User: The target is a cold-shock protein from Rhodobacterales: MANGTVKWFNPGKGFGFIQPENGRKDVFLHISALERAGLSQIDDGQKVTFEIETGRDGRESAKDLELA

The starting design is an antibody Fv: VH: EVQLVESGGGLVQPGGSLRLSCAASGFSFSFYAMNWVRQAPGKGLEWVGEIYNELAGGTTHYAESVKGRFTISRDDSKNSLYLQMNSLKTEDTAVYYCARLDWFEVISSDDYYYTDPWGQGTTVTVSS VL: DIVMTQTPLSLSVTPGQPASISCKSSQSFLERYEIAAINWVLQKPGQSPQRLIYEISKRASGVPDRFSGSGSGTDFTLKISRVEAEDVGVYYCMQLLDPHTFGQGTKLEIK

How does it sit on the target?

Reply: Every structure and outcome described here is computed rather than measured. H: and L: mark the binder's heavy and light chains, each numbered sequentially, and unprefixed residues belong to the target.

In CDR-H3, H:Trp103 and H:Phe104 cover an aromatic patch made of Phe15, Phe28 and His30. CDR-H1 lies against the helix carrying Ile31 and Glu35, CDR-H2 meets the Pro11 loop, and CDR-L2 pairs charges with Asp57 and Arg59. This design is our first template, the running best against which a trial is judged.

User: What do the mutations H:F104Y and H:V106I do?

Reply: H:Phe104 rests on Phe15, Phe28 and His30, while H:Val106 grazes His30 and Ser32. Predicted affinity decreases. The isoleucine packs on His30 and CDR-L1 gains contacts, but the tyrosine loses Phe15. Its hydroxyl may suit this patch poorly, though either mutation could be responsible.

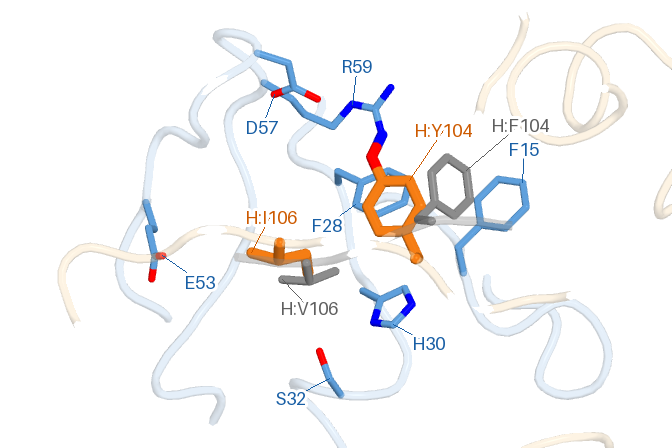
H:F104Y and H:V106I near Phe15, Phe28 and His30, with old side chains gray, new ones orange and target residues blue. Only one of the repeated predictions is pictured each time, with dashes for its possible hydrogen bonds; a bond that most other predictions lack is treated as absent in the text.

User: And H:Y52N with L:K58E?

Reply: H:Tyr52 in CDR-H2 lies against Gly12, and L:Lys58 in CDR-L2 forms a salt bridge with Asp57. The calculation strongly disfavors the pair and finds no reliable binding pose. Placing glutamate beside Asp57 plausibly turns attraction into repulsion, and asparagine offers less packing surface than tyrosine.

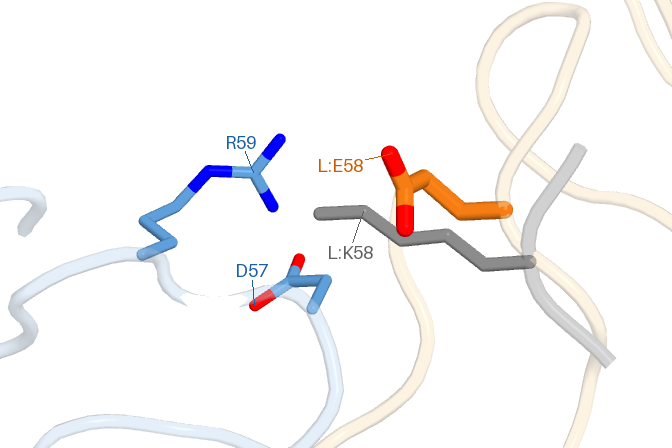
L:K58E beside Asp57 and Arg59.

User: What about H:D111Y with L:K58H?

Reply: H:Asp111 in CDR-H3 has no stable target contact, whereas L:Lys58 pairs with Asp57. This variant is a far poorer predicted binder, with an uncertain placement. Histidine is mostly neutral and probably cannot sustain the salt bridge, but the bulky tyrosine may also contribute.

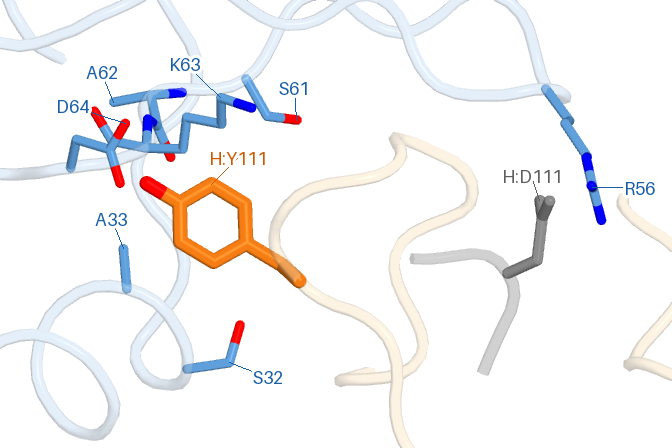
H:D111Y laid onto the template's pose, near Ser32, Arg56 and Lys63.

User: How do H:W103P and L:I35V fare?

Reply: H:Trp103 packs against Lys13 and Phe15, while L:Ile35 in CDR-L1 has no consistent partner. Predicted affinity decreases sharply, and no dependable pose emerges. Proline removes a broad ring and constrains the backbone, making it the likelier cause.

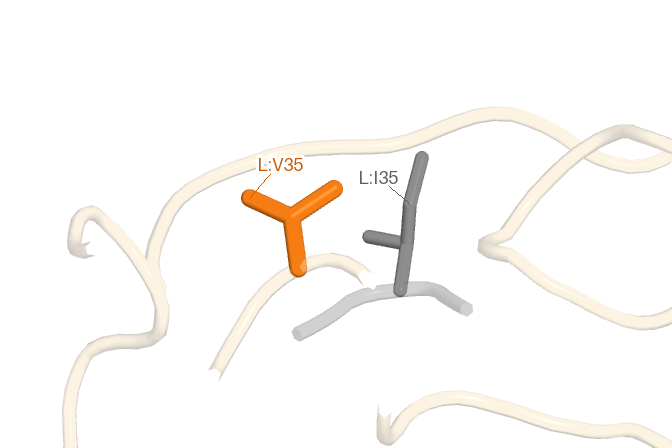
L:I35V, with no target residue close enough to be drawn.

User: What happens with H:D102T and H:W103Y?

Reply: H:Asp102 hydrogen-bonds to His30, next to H:Trp103 on Lys13 and Phe15. The variant comes out behind in the prediction. Tyrosine keeps both partners and adds a hydrogen bond to Lys13, and H:Glu105 gains a salt bridge with Arg56, but threonine loses His30. That loss or the smaller ring may account for the cost.

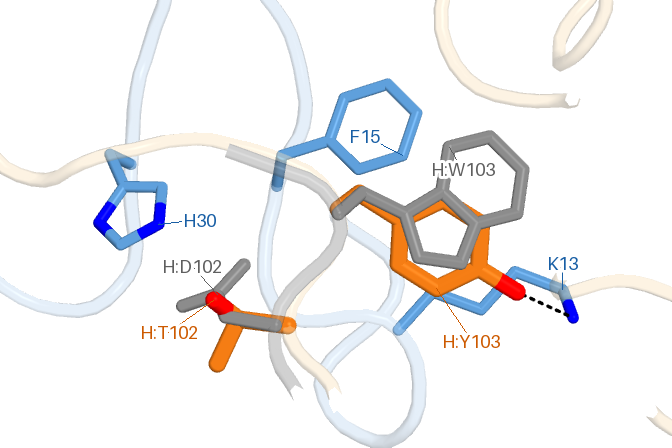
H:D102T and H:W103Y with Lys13, Phe15 and His30.

User: And H:S109R alone?

Reply: H:Ser109 in CDR-H3 hydrogen-bonds to Glu53 through both backbone and side chain. Predicted affinity is essentially unchanged, so the template stays. Arginine keeps only the backbone bond and forms no salt bridge, while H:Glu105 and L:Arg59 pick up Arg56. The serine hydroxyl appears dispensable.

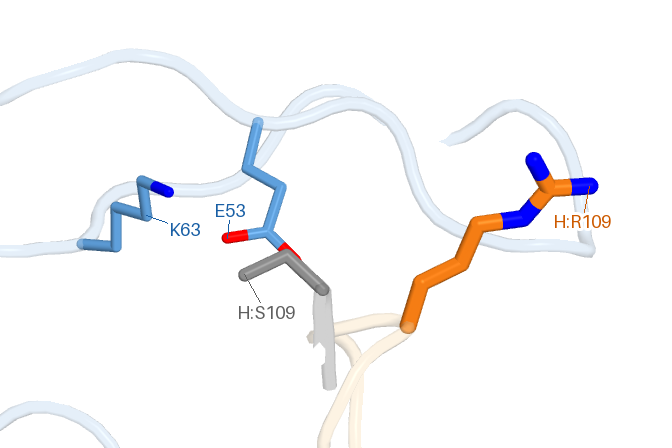
H:S109R near Glu53 and Lys63.

User: What comes of H:N53Q with H:D111T?

Reply: H:Asn53 in CDR-H2 only brushes Pro11 and Ile31, and H:Asp111 holds nothing steadily. The pair falls far behind in the prediction and cannot be placed with confidence. Direct contacts do not explain this, though either original residue might support its loop's shape.

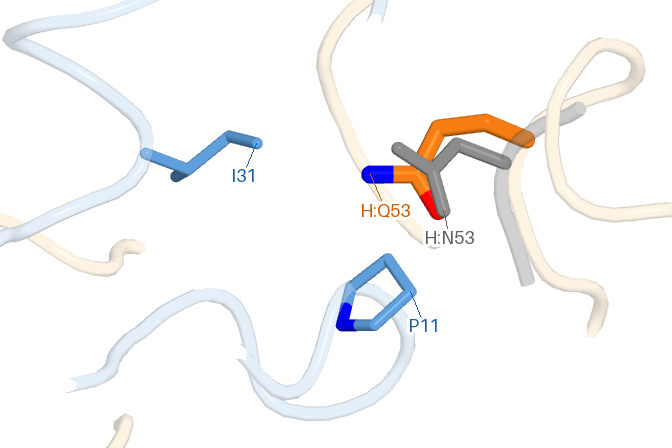
H:N53Q laid onto the template's pose, beside Pro11 and Ile31.

User: How about L:K58Y?

Reply: L:Lys58 packs and pairs with Asp57, but also sits near the like-charged Arg59. The mutation is disfavored by the calculation. Tyrosine still touches Asp57, and contacts to Arg56 appear elsewhere, but the salt bridge is gone. Lysine's attraction to Asp57 seems to outweigh its repulsion from Arg59.

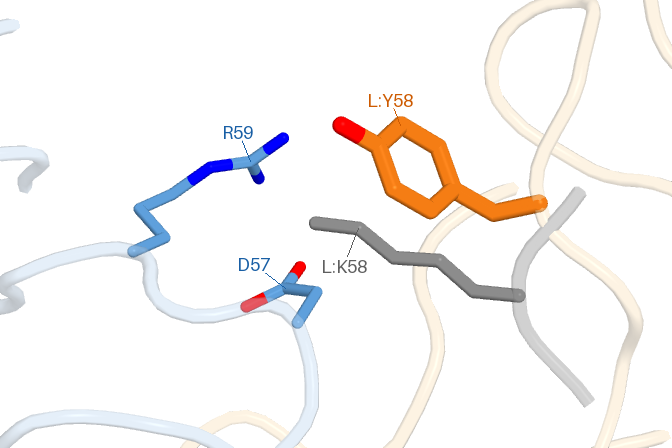
L:K58Y next to Asp57 and Arg59.

User: What do H:L55K and H:F104S do?

Reply: H:Leu55 in CDR-H2 contacts Pro11, Ser40 and Gln41, and H:Phe104 covers the aromatic patch. Predicted affinity decreases greatly, leaving no trustworthy pose. Both mutations replace hydrophobic side chains with polar ones, so lost packing is a likely reason.

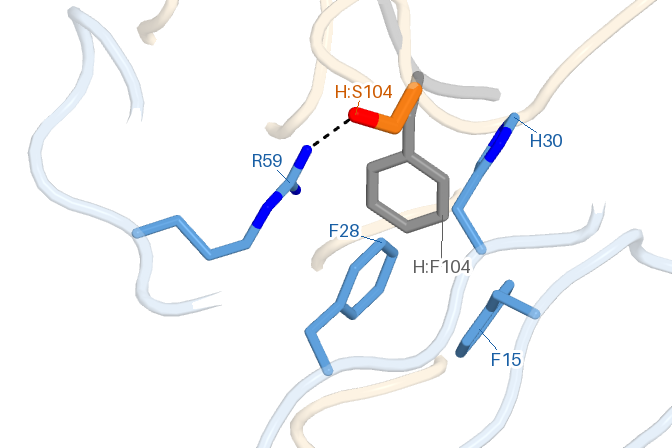
H:F104S facing Phe15, Phe28 and His30.

User: And H:N53Y by itself?

Reply: H:Asn53 makes only glancing contact with Pro11 and Ile31. The result is a much poorer predicted binder whose position is unresolved. Both replacements tried here are larger than asparagine, which suggests limited room or a loop shape that depends on it.

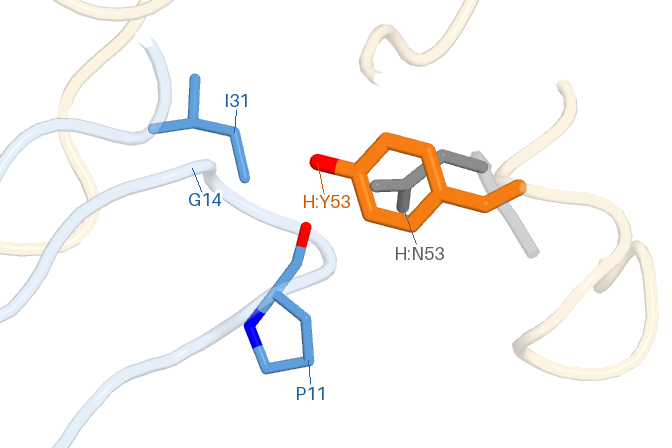
H:N53Y laid onto the template's pose, near Pro11, Gly14 and Ile31.

User: What about H:F31I with L:D98E?

Reply: H:Phe31 in CDR-H1 lies on Ile31, Leu34, Glu35 and Leu39, while L:Asp98 in CDR-L3 scarcely reaches Lys13. Predicted affinity increases, and both mutations enter the template.

H:Ile31 packs on the target's Ile31, Ser32 and Glu35, and L:Glu98 forms a salt bridge with Lys13. Elsewhere, H:Tyr32 gains His30 and H:Glu105 pairs with Arg56. Glutamate's extra carbon probably supplies the needed reach, and isoleucine may fit the helix more neatly, but this trial cannot divide the credit.

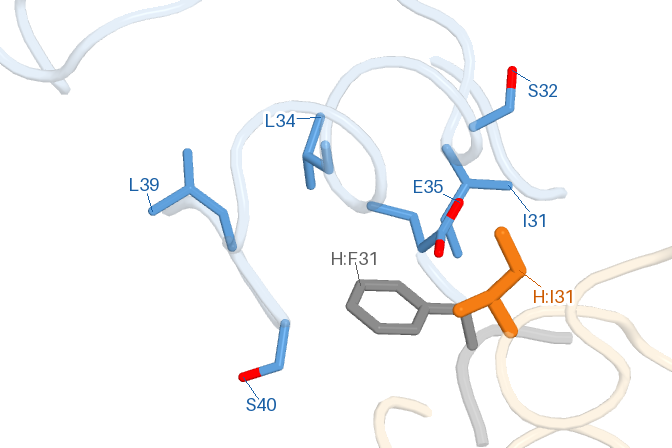
H:F31I with the target's Ile31, Ser32, Leu34 and Glu35.

User: How do H:I31T and L:I35R fare?

Reply: H:Ile31 sits on the helix, and in this template L:Ile35 contacts Phe15 and Phe17. The pair is heavily disfavored by the calculation, with no convincing pose. Threonine offers less nonpolar surface and arginine brings a long, charged side chain, so both may disturb hydrophobic packing.

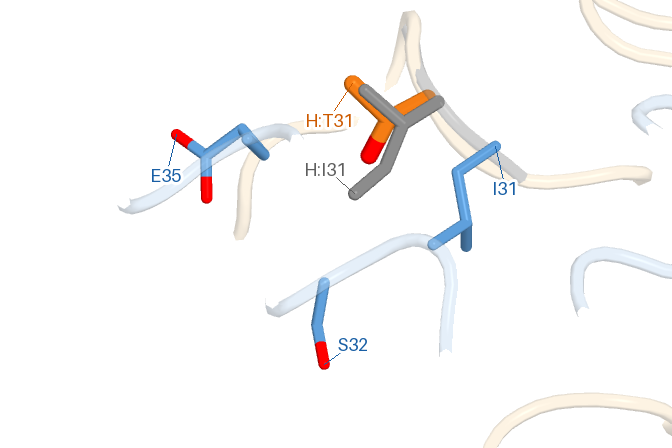
H:I31T laid onto the template's pose, by the target's Ile31, Ser32 and Glu35.

User: And L:Y54H with L:R59D?

Reply: The framework residue L:Tyr54 packs against Asp57 and hydrogen-bonds to it, while L:Arg59 in CDR-L2 makes a backbone hydrogen bond to Arg56. The variant comes out far behind in the prediction. Histidine hardly reaches Asp57, the new aspartate has no stable contact, and L:Tyr33 trades Lys13 for Phe17. The hold on the Arg56 and Asp57 loop probably loosens, perhaps aggravated by the added negative charge.

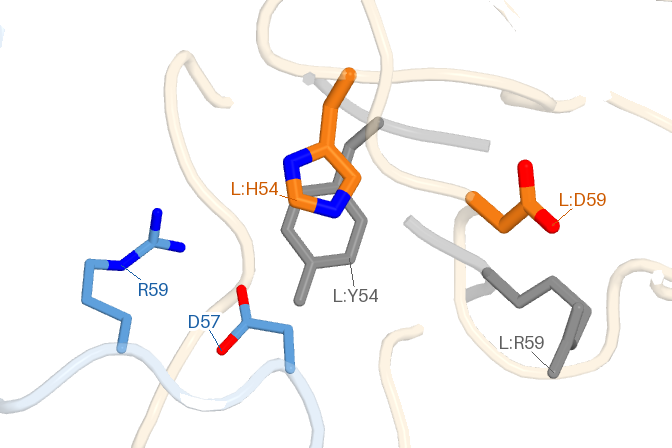
L:Y54H and L:R59D with the target's Asp57 and Arg59.

User: What happens with H:I31F and H:W103P?

Reply: H:Ile31 touches the target's Ile31, Ser32 and Glu35, and H:Trp103 rests on Lys13 and Phe15. Predicted affinity decreases steeply, and the pose becomes uncertain. The starting design accommodates H:Phe31, whereas both trials containing H:Pro103 lack a reliable pose, so suspicion falls mainly on proline.

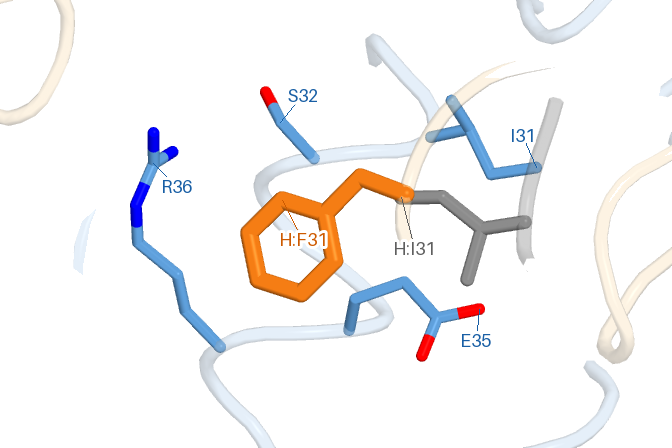
H:I31F near the target's Ile31, Ser32, Glu35 and Arg36.

User: What does L:Y54F do?

Reply: L:Tyr54 meets Asp57 through packing and a hydrogen bond. Removing its hydroxyl gives a poorer predicted binder. Phenylalanine keeps no steady target contact, although H:Val106 gains His30 and H:Ile107 gains Arg56. The hydroxyl probably anchors this ring to Asp57, a job the shorter histidine also seems unable to do.

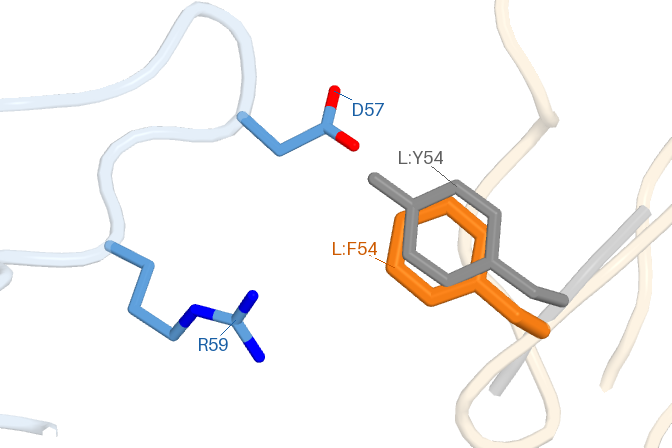
L:Y54F beside Asp57 and Arg59.

User: How about L:I38L?

Reply: L:Ile38 in CDR-L1 makes no lasting contact with the target. The mutation is favored by the calculation and joins the template. Leucine makes no lasting contact either, but H:Asp110 regains a salt bridge with Arg36 seen in the starting design. Local contacts offer no explanation, though repacking within the antibody might shift its loops.

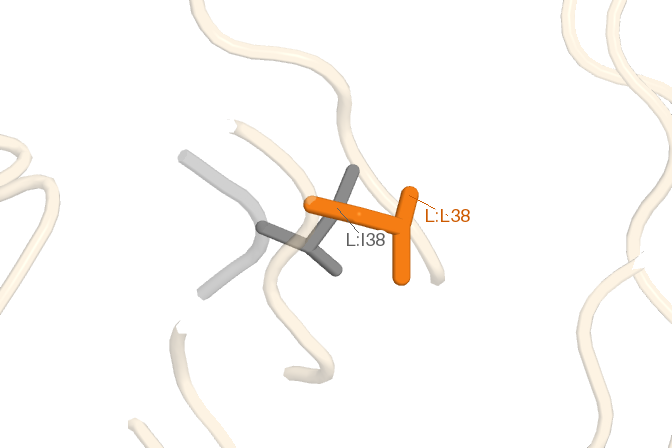
L:I38L, with no target residue near enough to show.

User: And H:S30R with H:S109Y?

Reply: H:Ser30 in CDR-H1 just grazes Glu35, and H:Ser109 now holds Glu53 only by a backbone hydrogen bond. The pair comes out ahead in the prediction and becomes the template.

H:Arg30 forms a salt bridge with Glu35, while H:Tyr109 leaves Glu53 to pack on Ala33, Arg36 and Lys63. H:Asp110 loses its packing on Arg36, and L:Ser61 loses a hydrogen bond to Arg56. Both larger side chains appear to reach surface that serine cannot, though neither is tested alone.

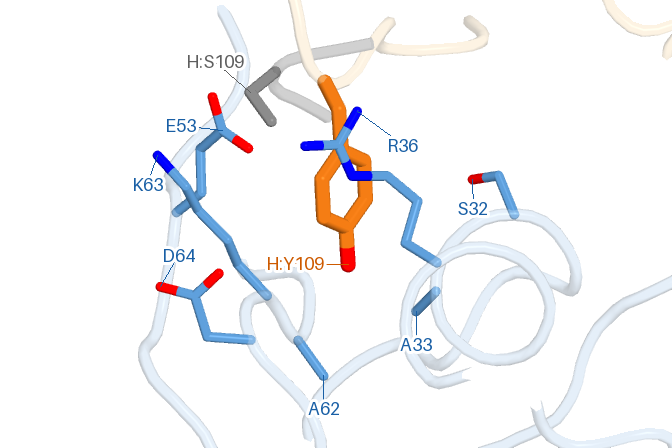
H:S109Y among Ala33, Arg36, Glu53 and Lys63.

User: Which design is best overall?

Reply: The current template, carrying H:S30R, H:F31I, H:S109Y, L:I38L and L:D98E. It is a far better predicted binder than the start, with a confidently modelled interface.

Its sequence is: VH: EVQLVESGGGLVQPGGSLRLSCAASGFSFRIYAMNWVRQAPGKGLEWVGEIYNELAGGTTHYAESVKGRFTISRDDSKNSLYLQMNSLKTEDTAVYYCARLDWFEVISYDDYYYTDPWGQGTTVTVSS VL: DIVMTQTPLSLSVTPGQPASISCKSSQSFLERYEIAALNWVLQKPGQSPQRLIYEISKRASGVPDRFSGSGSGTDFTLKISRVEAEDVGVYYCMQLLEPHTFGQGTKLEIK

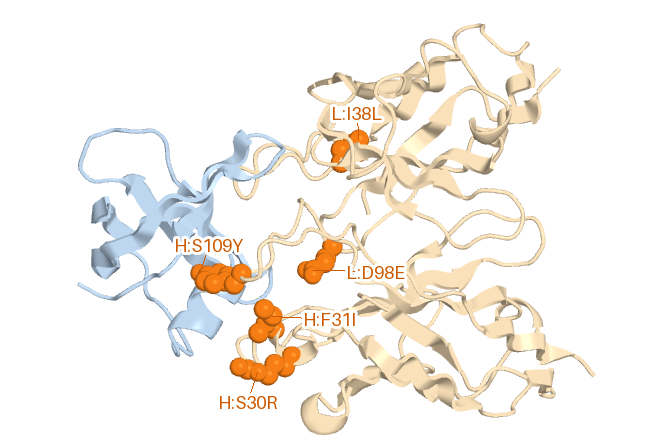
The whole final complex, with the target pale blue, the binder pale orange and side chains that differ from the start as orange spheres.

User: What does this target want from a binder?

Reply: The predictions favor a hydrophobic center, with H:Trp103, H:Phe104 and L:Ile35 covering Phe15, Phe17, Phe28 and His30, and L:Tyr33 extending the cover to Trp8. Aliphatic side chains flank it, H:Ile31 on the helix and H:Leu55 by Pro11.

Around that center, they favor complementary charges with enough reach: H:Arg30 for Glu35, L:Glu98 for Lys13, H:Glu105 for Arg56 and L:Lys58 for Asp57, which also takes the hydroxyl of L:Tyr54. The preferred design adds a ring at H:Tyr109 and has L:Leu38 away from the contact surface. Support is clearest for L:Lys58, L:Tyr54 and L:Leu38, where single mutations isolate the effect.

The predictions argue against removing either side chain's bond to Asp57 or enlarging H:Asn53, despite its modest contacts. On the less direct evidence of paired mutations, they also disfavor proline in place of H:Trp103 and polar replacements for the hydrophobic residues that carry the interface.